# Nanobody replacements against a YlxR domain-containing protein

The target was a YlxR domain-containing protein from Actinomycetes.

Target sequence: MRTCVGCRSRDLRSDLVRLVARTDDGPAGAAQTAVLVVDVRRSLPGRGAWLHPRMRCLELAERRHAFPRALRLRSALDASGVRQFLVGLGAE

Starting nanobody: QLQLVESGGGLVQAGGSMRLSCAASGTIDYYIMGWHRQAPGKQRELVAKIFLKFTRYDDSVKGRFTISRDNTKNTVYLQMNSLKVEDTAVYYCAAENPNNADDNYWGQGTQVTVSS

Modelled complex:
């Protein structure tokens, strides 16, 4: 059982997707942008957040600023990849 | 390495039904599983995909084809009803991990031929 960071309901891990943050390391600088990635295989390192694969839950999580809190982020967040993944699944 | 083996193809009369199976050599629980097809001289195209409880179909097969899976058997199915001559193609099973291009797998394909 895991809690969806969007709607805050508990559900089976088999009904949720794991999200992790990745930082884009520049050639000569510190990483400045965190990219939210759908960890389809549940194999990526780092702290995870759990989300129902539904657009409503993504929107709730964004509105509530849930991802920075759940993932311990201090940088700007790019969730466009998660949105594209949900559109590709036909998740409303 | 995940290996995918399709079966169930063959010759079928238009209007008929056929079920394809794709047996995987390991767990498919957290892949995006799908069926693609390629007719002679055409590009491979998505037919259907399934992830968790969600399915998506190409418009040309909606209402006629159903993708499903049984994770305890590591197997994906494509039930094809109301077959048309235009459905003639080699059908490929795919397992996709969008996080890692080296963790995407294809079967060798199974021929489906629909006669009028």
């Amino acid at each position: 059982m895991r809690t969806c960071v969007g709607c805050r309901s508990r559900d089976l891990r088999s009904d949720l997707v794991r999200l992790v943050a990745r930082t884009d390391d520049g050639p000569a600088g510190a990483a400045q942008t965190a990219v939210l990635v759908v960890d389809v295989r549940r194999s990526l390192p780092g702290r995870g957040a759990w989300l129902h694969p539904r657009m409503r839950c993504l929107e709730l999580a964004e509105r509530r600023h849930a991802f920075p809190r759940a993932l311990r982020l201090r940088s700007a967040l790019d969730a466009s990849g998660v949105r594209q993944f949900l559109v590709g699944l036909g998740a409303e | 390495q995940l290996q995918l083996v399709e079966s169930g193809g063959g010759l079928v009369q238009a209007g008929g039904s056929m079920r394809l199976s794709c047996a995987a050599s390991g767990t498919i629980d957290y892949y995006i599983m799908g069926w693609h097809r390629q007719a002679p001289g055409k590009q491979r195209e998505l037919v259907a995909k399934i992830f968790l409880k969600f399915t998506r179909y190409d418009d040309s097969v909606k209402g006629r084809f159903t993708i499903s899976r049984d994770n305890t058997k590591n197997t994906v199915y494509l039930q094809m009803n109301s077959l048309k001559v235009e459905d003639t193609a080699v059908y490929y099973c795919a397992a996709e991990n969008p996080n890692n291009a080296d963790d995407n797998y294809w079967g060798q394909g199974t021929q489906v031929t629909v006669s009028s």

All structures and binding effects described here were computed, and none was measured.

## Trial 1: Tyr30→Leu, Tyr31→Asp, Leu52→Gly

In the binder's CDR1 (numbered sequentially along the chain), Tyr30 lay against target Arg41 and Arg42, hydrogen-bonding to the latter, while Tyr31 packed and hydrogen-bonded with target Arg41. Leu52, in CDR2, grazed target Ser14 through Val17.

The replacements brought a predicted loss, with no reliable placement on the target. Removing both aromatic rings may have cost a surface suited to arginine's flat guanidinium group.

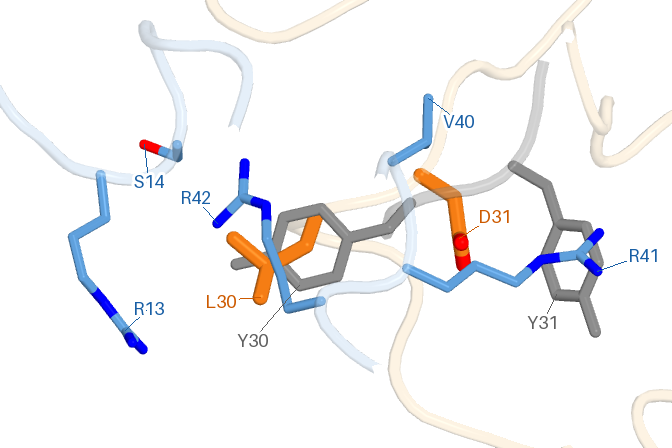
Tyr30→Leu and Tyr31→Asp near target Arg41 and Arg42, with old side chains gray, new ones orange and target residues blue. Only one of the repeated predictions is pictured each time, with dashes for its possible hydrogen bonds; some don't hold up in repeat predictions, and the text doesn't count them.

## Trial 2: Leu52→Gly, Lys53→Asn, Asn104→Ser

Next to the lightly engaged Leu52, Lys53 formed a salt bridge with target Asp15, whereas Asn104 in CDR3 had no lasting contact. Predicted affinity was lower than the starting design's, and the binding mode was uncertain. Glycine at 52, shared with the first trial, may have loosened CDR2.

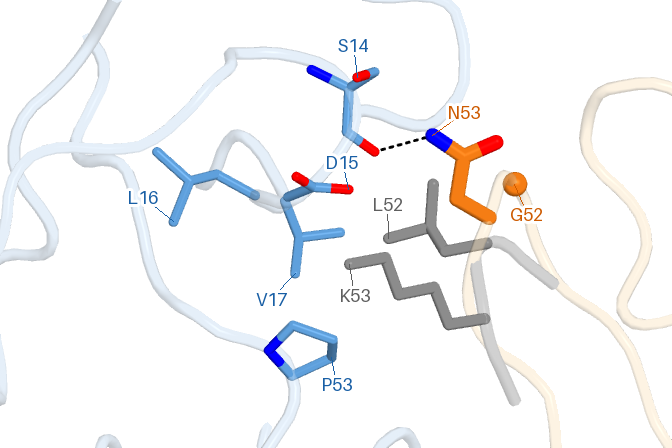
Lys53→Asn and Leu52→Gly beside target Ser14 through Val17.

## Trial 3: Tyr30→Asp, Leu52→Arg, Lys53→Asn

These replacements exchanged the ring on target Arg41 and Arg42 for an acid, charged the peripheral position 52, and removed the lysine paired with target Asp15. The variant was predicted to bind more tightly and became the best design so far.

Asp30 still touched target Arg41 and made a salt bridge with target Arg42. Arg52 hydrogen-bonded to the backbone of target Arg13 and Leu16, despite the nearby like charge of target Arg42, while Asn53 had no steady partner. The new polar contacts plausibly outweighed the lost salt bridge.

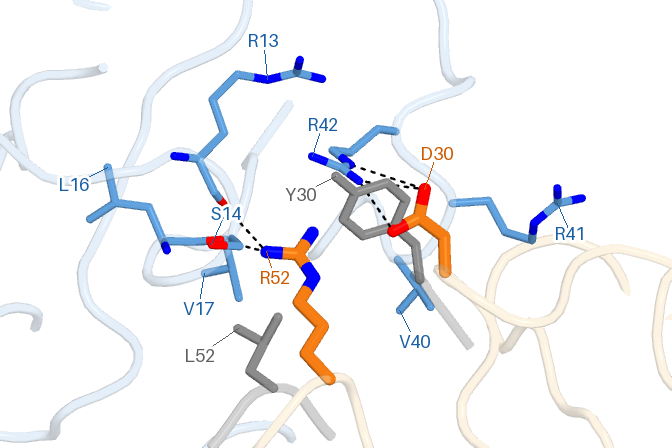
Leu52→Arg and Tyr30→Asp with target Arg13, Leu16, Arg41 and Arg42.

## Trial 4: Phe54→Val, Asn97→Asp, Pro98→Phe

Phe54 in CDR2 rested on target Pro53 and Leu89. In CDR3, Asn97 met target Arg41 and Pro98 met target Val40. Replacing them was predicted to be harmful.

Val54 kept the same partners and added target Ala91, Asp97 salt-bridged target Arg41, and Phe98 reached target Val38 and Phe85. Losses elsewhere, including the bond from Arg52 to target Arg13, may have offset these additions.

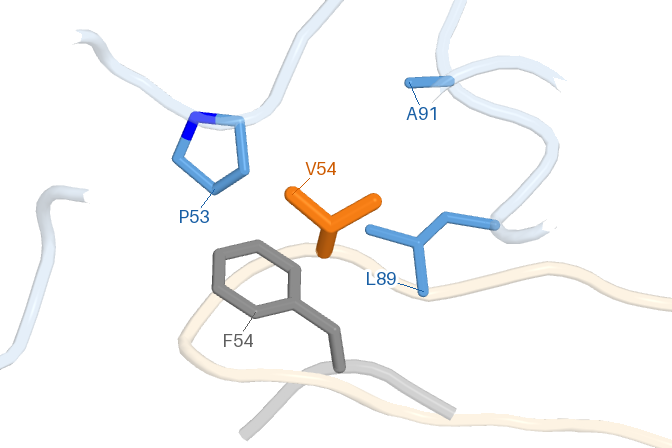
Phe54→Val beside target Pro53, Leu89 and Ala91.

## Trial 5: Phe54→Leu, Asn97→Val, Asn99→Lys

Phe54 and Asn97 changed again, now with Asn99, which hydrogen-bonded to the backbone of target Val38 and touched target Leu44. The predicted loss was large, and no dependable complex emerged. Lysine probably could not reproduce the short amide's bonding geometry, although its effect was not isolated.

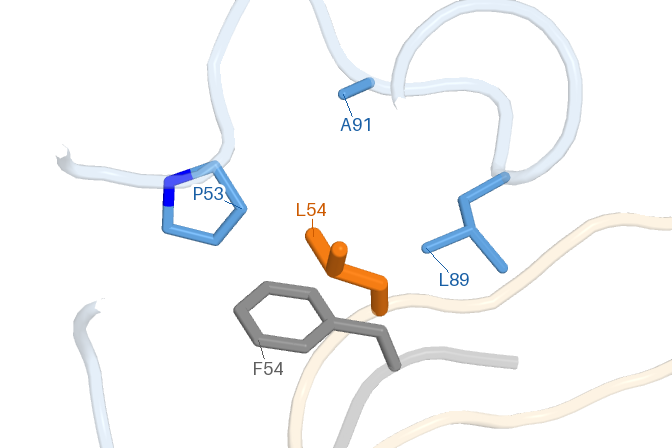
Phe54→Leu near target Pro53 and Leu89.

## Trial 6: Lys49→Asp, Arg56→Ala, Asn97→Thr

Lys49 and Arg56 in CDR2 both hydrogen-bonded to the backbone of target Gly88, near a helix's C-terminal end, while Asn97 touched target Arg41. This variant was predicted to bind far more weakly and could not be placed reliably. Exposed carbonyls at such helix ends suit positive donors, which aspartate and alanine are not, but Thr97 could also have been responsible.

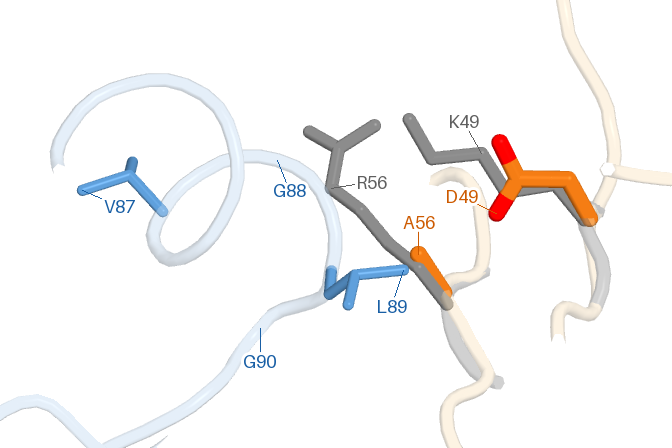
Arg56→Ala and Lys49→Asp overlaid on the earlier pose, near target Gly88 and Leu89.

## Trial 7: Asp30→Gly, Tyr31→Asp, Pro98→Met

Asp30 paired with target Arg42, Tyr31 held target Arg41, and Pro98 sat on target Val40. Predicted affinity was much lower after their replacement, with no clear binding mode. Gaining a glycine and losing a proline may have loosened both loops, besides removing contacts.

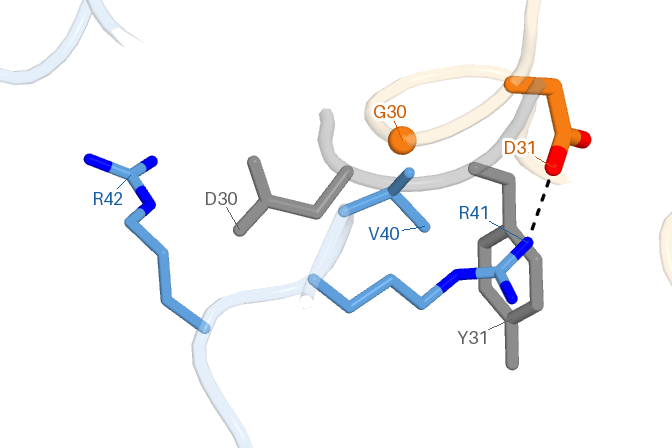
Asp30→Gly and Tyr31→Asp beside target Val40, Arg41 and Arg42.

## Trial 8: Arg56→Trp, Asn97→Tyr, Asp103→Tyr

Aromatics replaced Arg56, at target Gly88 and Leu89, and both Asn97 and Asp103, at target Arg41, where Asp103 made a salt bridge. A large predicted loss followed, leaving the complex unresolved. Bulky rings perhaps fitted these polar sites poorly.

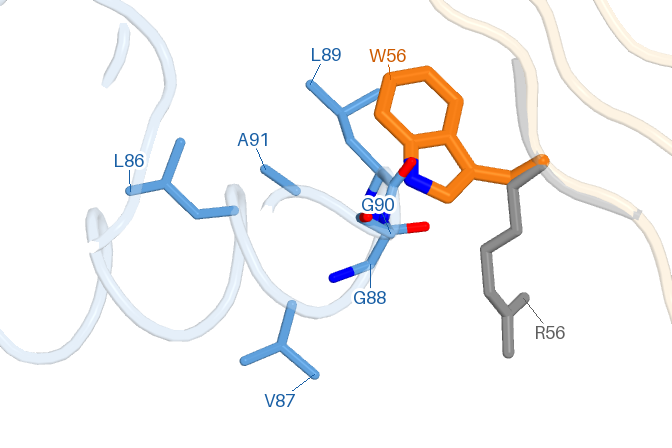
Arg56→Trp overlaid on the earlier pose, beside target Leu86 through Ala91.

## Trial 9: Tyr31→Pro, Arg52→Tyr, Arg56→Gly

Each outgoing side chain made hydrogen bonds: Tyr31 to target Arg41, Arg52 to target Arg13 and Leu16, and Arg56 to target Gly88. The combination was predicted to be very harmful and gave no trustworthy pose, possibly because CDR1 and CDR2 lost their holds together.

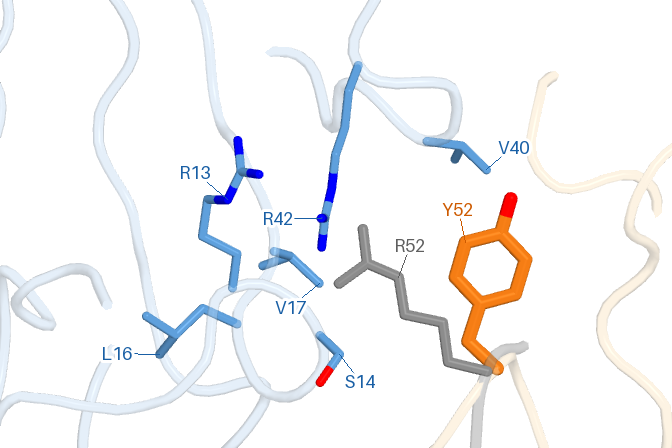
Arg52→Tyr near target Arg13, Ser14 and Leu16.

## Trial 10: Asp30→Leu, Asn97→Ser, Asn99→Tyr

This trial replaced the acid paired with target Arg42 and the asparagines at target Arg41 and Val38. Predicted affinity fell steeply, and the new contacts could not be assigned. Leucine cannot form a salt bridge, and tyrosine may have been too large to sit beside the target backbone.

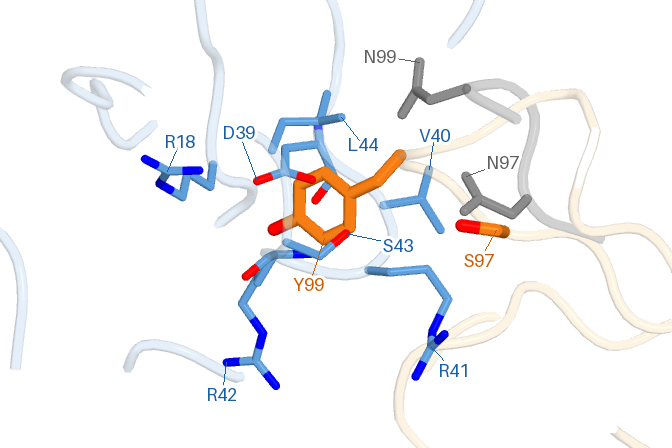
Asn99→Tyr and Asn97→Ser overlaid on the earlier pose, near target Asp39 through Leu44.

## Trial 11: Lys49→Gln, Arg56→Trp, Asn99→Ala

The original residues all bonded to the target backbone, Lys49 and Arg56 at target Gly88 and Asn99 at target Val38. The variant was predicted to bind more weakly.

Gln49 only brushed target Gly88, Trp56 lay against it, and Ala99 touched target Val37 and Leu44. None kept its hydrogen bond, suggesting that packing was a poor substitute.

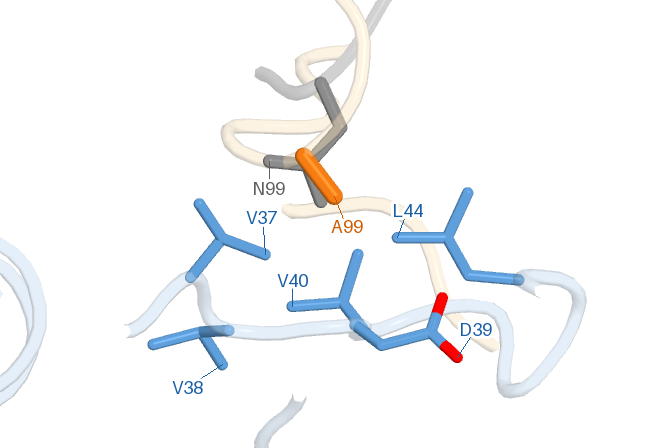
Asn99→Ala with target Val37, Val38 and Leu44.

## Trial 12: Asp30→Gln, Phe54→Leu, Asn99→Tyr

The replacements removed the charge facing target Arg42, the ring on target Pro53 and Leu89, and the amide bonded to target Val38. The result was a large predicted loss without a convincing pose. Leu54 and Tyr99 had each appeared in an earlier large loss, making both suspects.

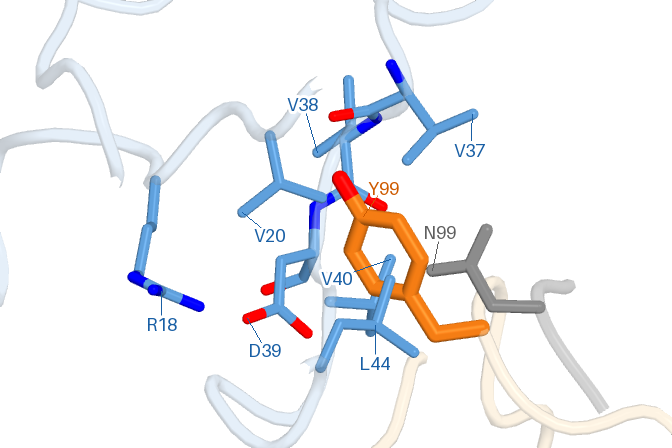
Asn99→Tyr overlaid on the earlier pose, near target Val37, Val38 and Leu44.

## Trial 13: Asp30→Ser, Phe51→Pro, Phe54→Met

Alongside Asp30 and Phe54, this trial changed Phe51, which covered a hydrophobic patch of target Val40, Phe85 and Leu89. Predicted affinity was far lower, and the binder's position was uncertain. Proline probably left the patch uncovered and may have distorted CDR2.

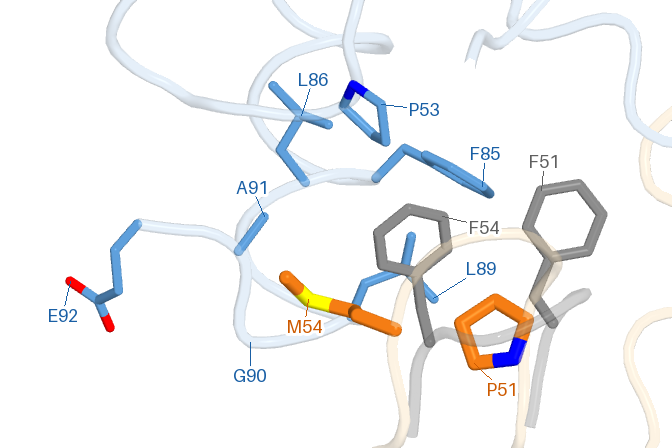
Phe51→Pro and Phe54→Met overlaid on the earlier pose, with target Pro53, Phe85 and Leu89.

## Trial 14: Asn97→Thr

Only Asn97, resting against target Arg41, was replaced. That sufficed for a large predicted loss and an ill-defined complex, so it might also account for trial 6. Since every variant replacing this residue had fared worse, asparagine's particular shape and hydrogen bonding may have supported the CDR3 conformation.

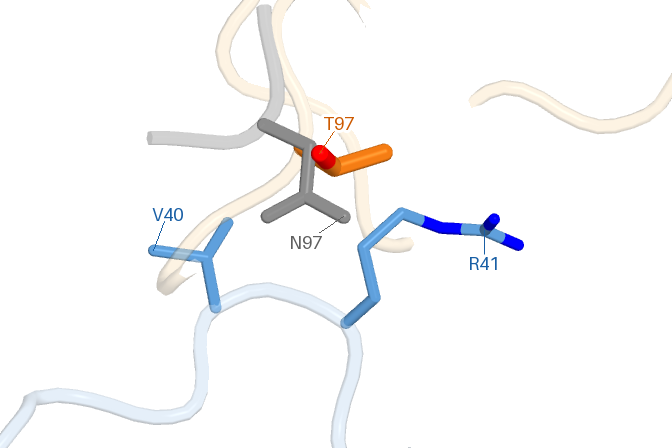
Asn97→Thr overlaid on the earlier pose, beside target Val40 and Arg41.

## Trial 15: Asp30→Trp, Asn97→Ser, Asn99→Leu

Hydrophobic residues took the polar positions facing target Arg42 and Val38, and serine shortened the side chain at target Arg41. The design was predicted to bind much more weakly, with no settled pose. Any of the replacements could have contributed, as each removed an interacting group.

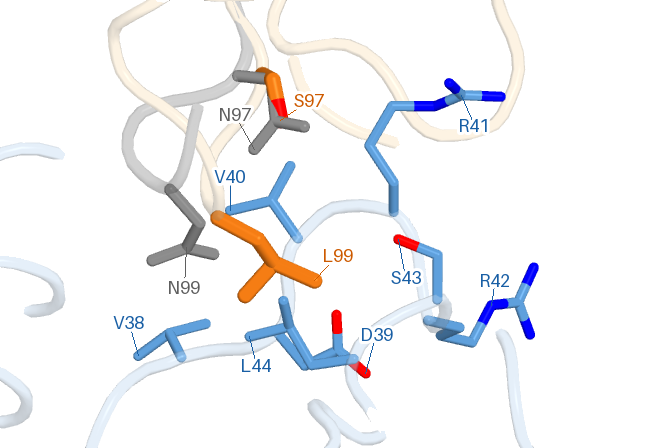
Asn99→Leu and Asn97→Ser overlaid on the earlier pose, near target Val38, Arg41 and Leu44.

## Trial 16: Glu96→Leu

Glu96 in CDR3 made only glancing contact with target Val40. Leucine was predicted to be helpful and joined the trial 3 replacements in the best design so far.

Leu96 had no persistent target contact, and Arg56 stopped packing against target Gly88, so the contacts did not explain the gain. An indirect effect on the loop was possible.

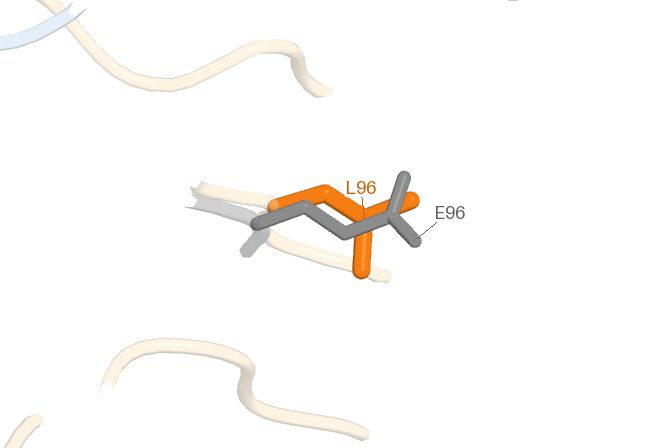
Glu96→Leu, with no target residue near enough to draw.

## Trial 17: Tyr31→His, Ile32→Val, Arg56→Gly

Tyr31 hydrogen-bonded to target Arg41, Ile32 skimmed target Val40 and Phe85, and Arg56 now bonded to the backbone of target Val87 and Gly88. Replacing them produced a large predicted loss.

His31 still touched target Arg41 and Val32 met target Phe85, but the hydrogen bonds from positions 31 and 56 disappeared, as did the contact from Asn97 to target Arg41. These losses likely outweighed the added packing.

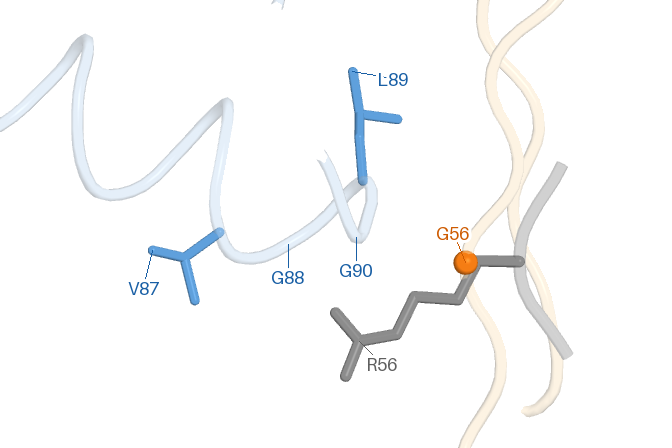
Arg56→Gly beside target Val87 through Gly90.

## Trial 18: Pro98→Val

Pro98 lay against target Val40. On its own, valine was predicted to be very harmful, and no reliable pose remained. In this background, proline's ring may have been needed to hold CDR3 in shape.

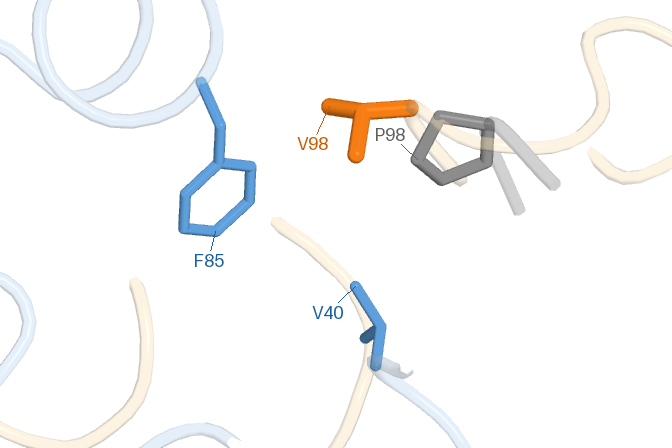
Pro98→Val near target Val40 and Phe85.

## Trial 19: Asp30→Asn, Arg52→Leu, Pro98→Val

Valine again replaced the proline at target Val40. Asp30, paired with target Arg42, became neutral, and Arg52, bonded to the backbone of target Arg13, Ser14 and Leu16, reverted to leucine. Predicted affinity was higher, and all three replacements were kept.

The binder shifted, bringing Val98 onto target Val38 and Phe85 and Ile32 onto target Phe85 and Gly88. Asp29 formed a salt bridge with target Arg41 as Tyr31 left it, while Asn30 and Leu52 merely grazed target Val40. One or both accompanying replacements apparently allowed a pose in which valine fitted.

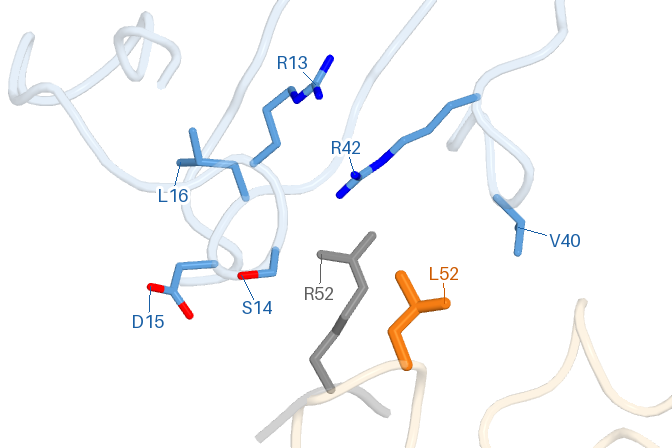
Arg52→Leu with target Arg13 through Leu16, Val40 and Arg42.

## The final design: Tyr30→Asn, Lys53→Asn, Glu96→Leu, Pro98→Val

Trial 19 gave the best design overall, with a confidently modelled interface and far higher predicted affinity than the start.

Final sequence: QLQLVESGGGLVQAGGSMRLSCAASGTIDNYIMGWHRQAPGKQRELVAKIFLNFTRYDDSVKGRFTISRDNTKNTVYLQMNSLKVEDTAVYYCAALNVNNADDNYWGQGTQVTVSS

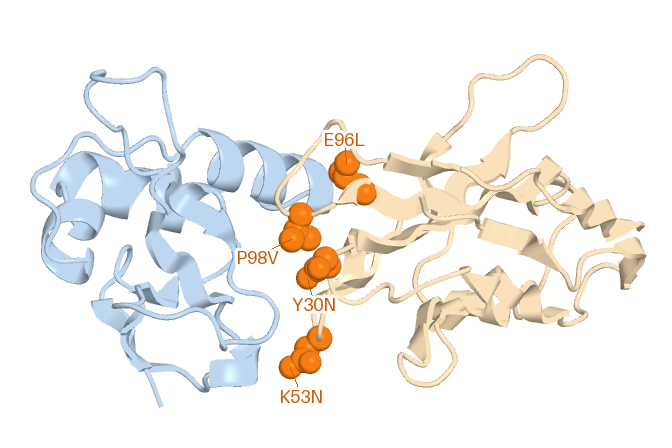
The final complex, with the target pale blue, the binder pale orange and side chains differing from the start as orange spheres.

The predictions favored a hydrophobic center on target Val38, Val40, Phe85 and Leu89, covered by the binder's aromatic Phe51 and branched Ile32 and Val98. Beside it, the ring of Phe54 lay on target Asp15 through Val17 and Pro53.

Around that center, they favored side chains that hydrogen-bond to the target backbone: long, basic Lys49 and Arg56 at target Gly88 and Gly90, and the short amides Asn53 and Asn99 at target Ser14 and Val38. An acid, finally Asp29, suited target Arg41.

They disfavored Asn97→Thr, as well as combinations that put glycine at 52 or replaced Lys49, Phe51, Phe54, Arg56 or Asn99, though those effects were not separated. Leucine was preferred to glutamate at 96 without any steady contact, whereas valine at 98 was favored only together with Asn30 and Leu52.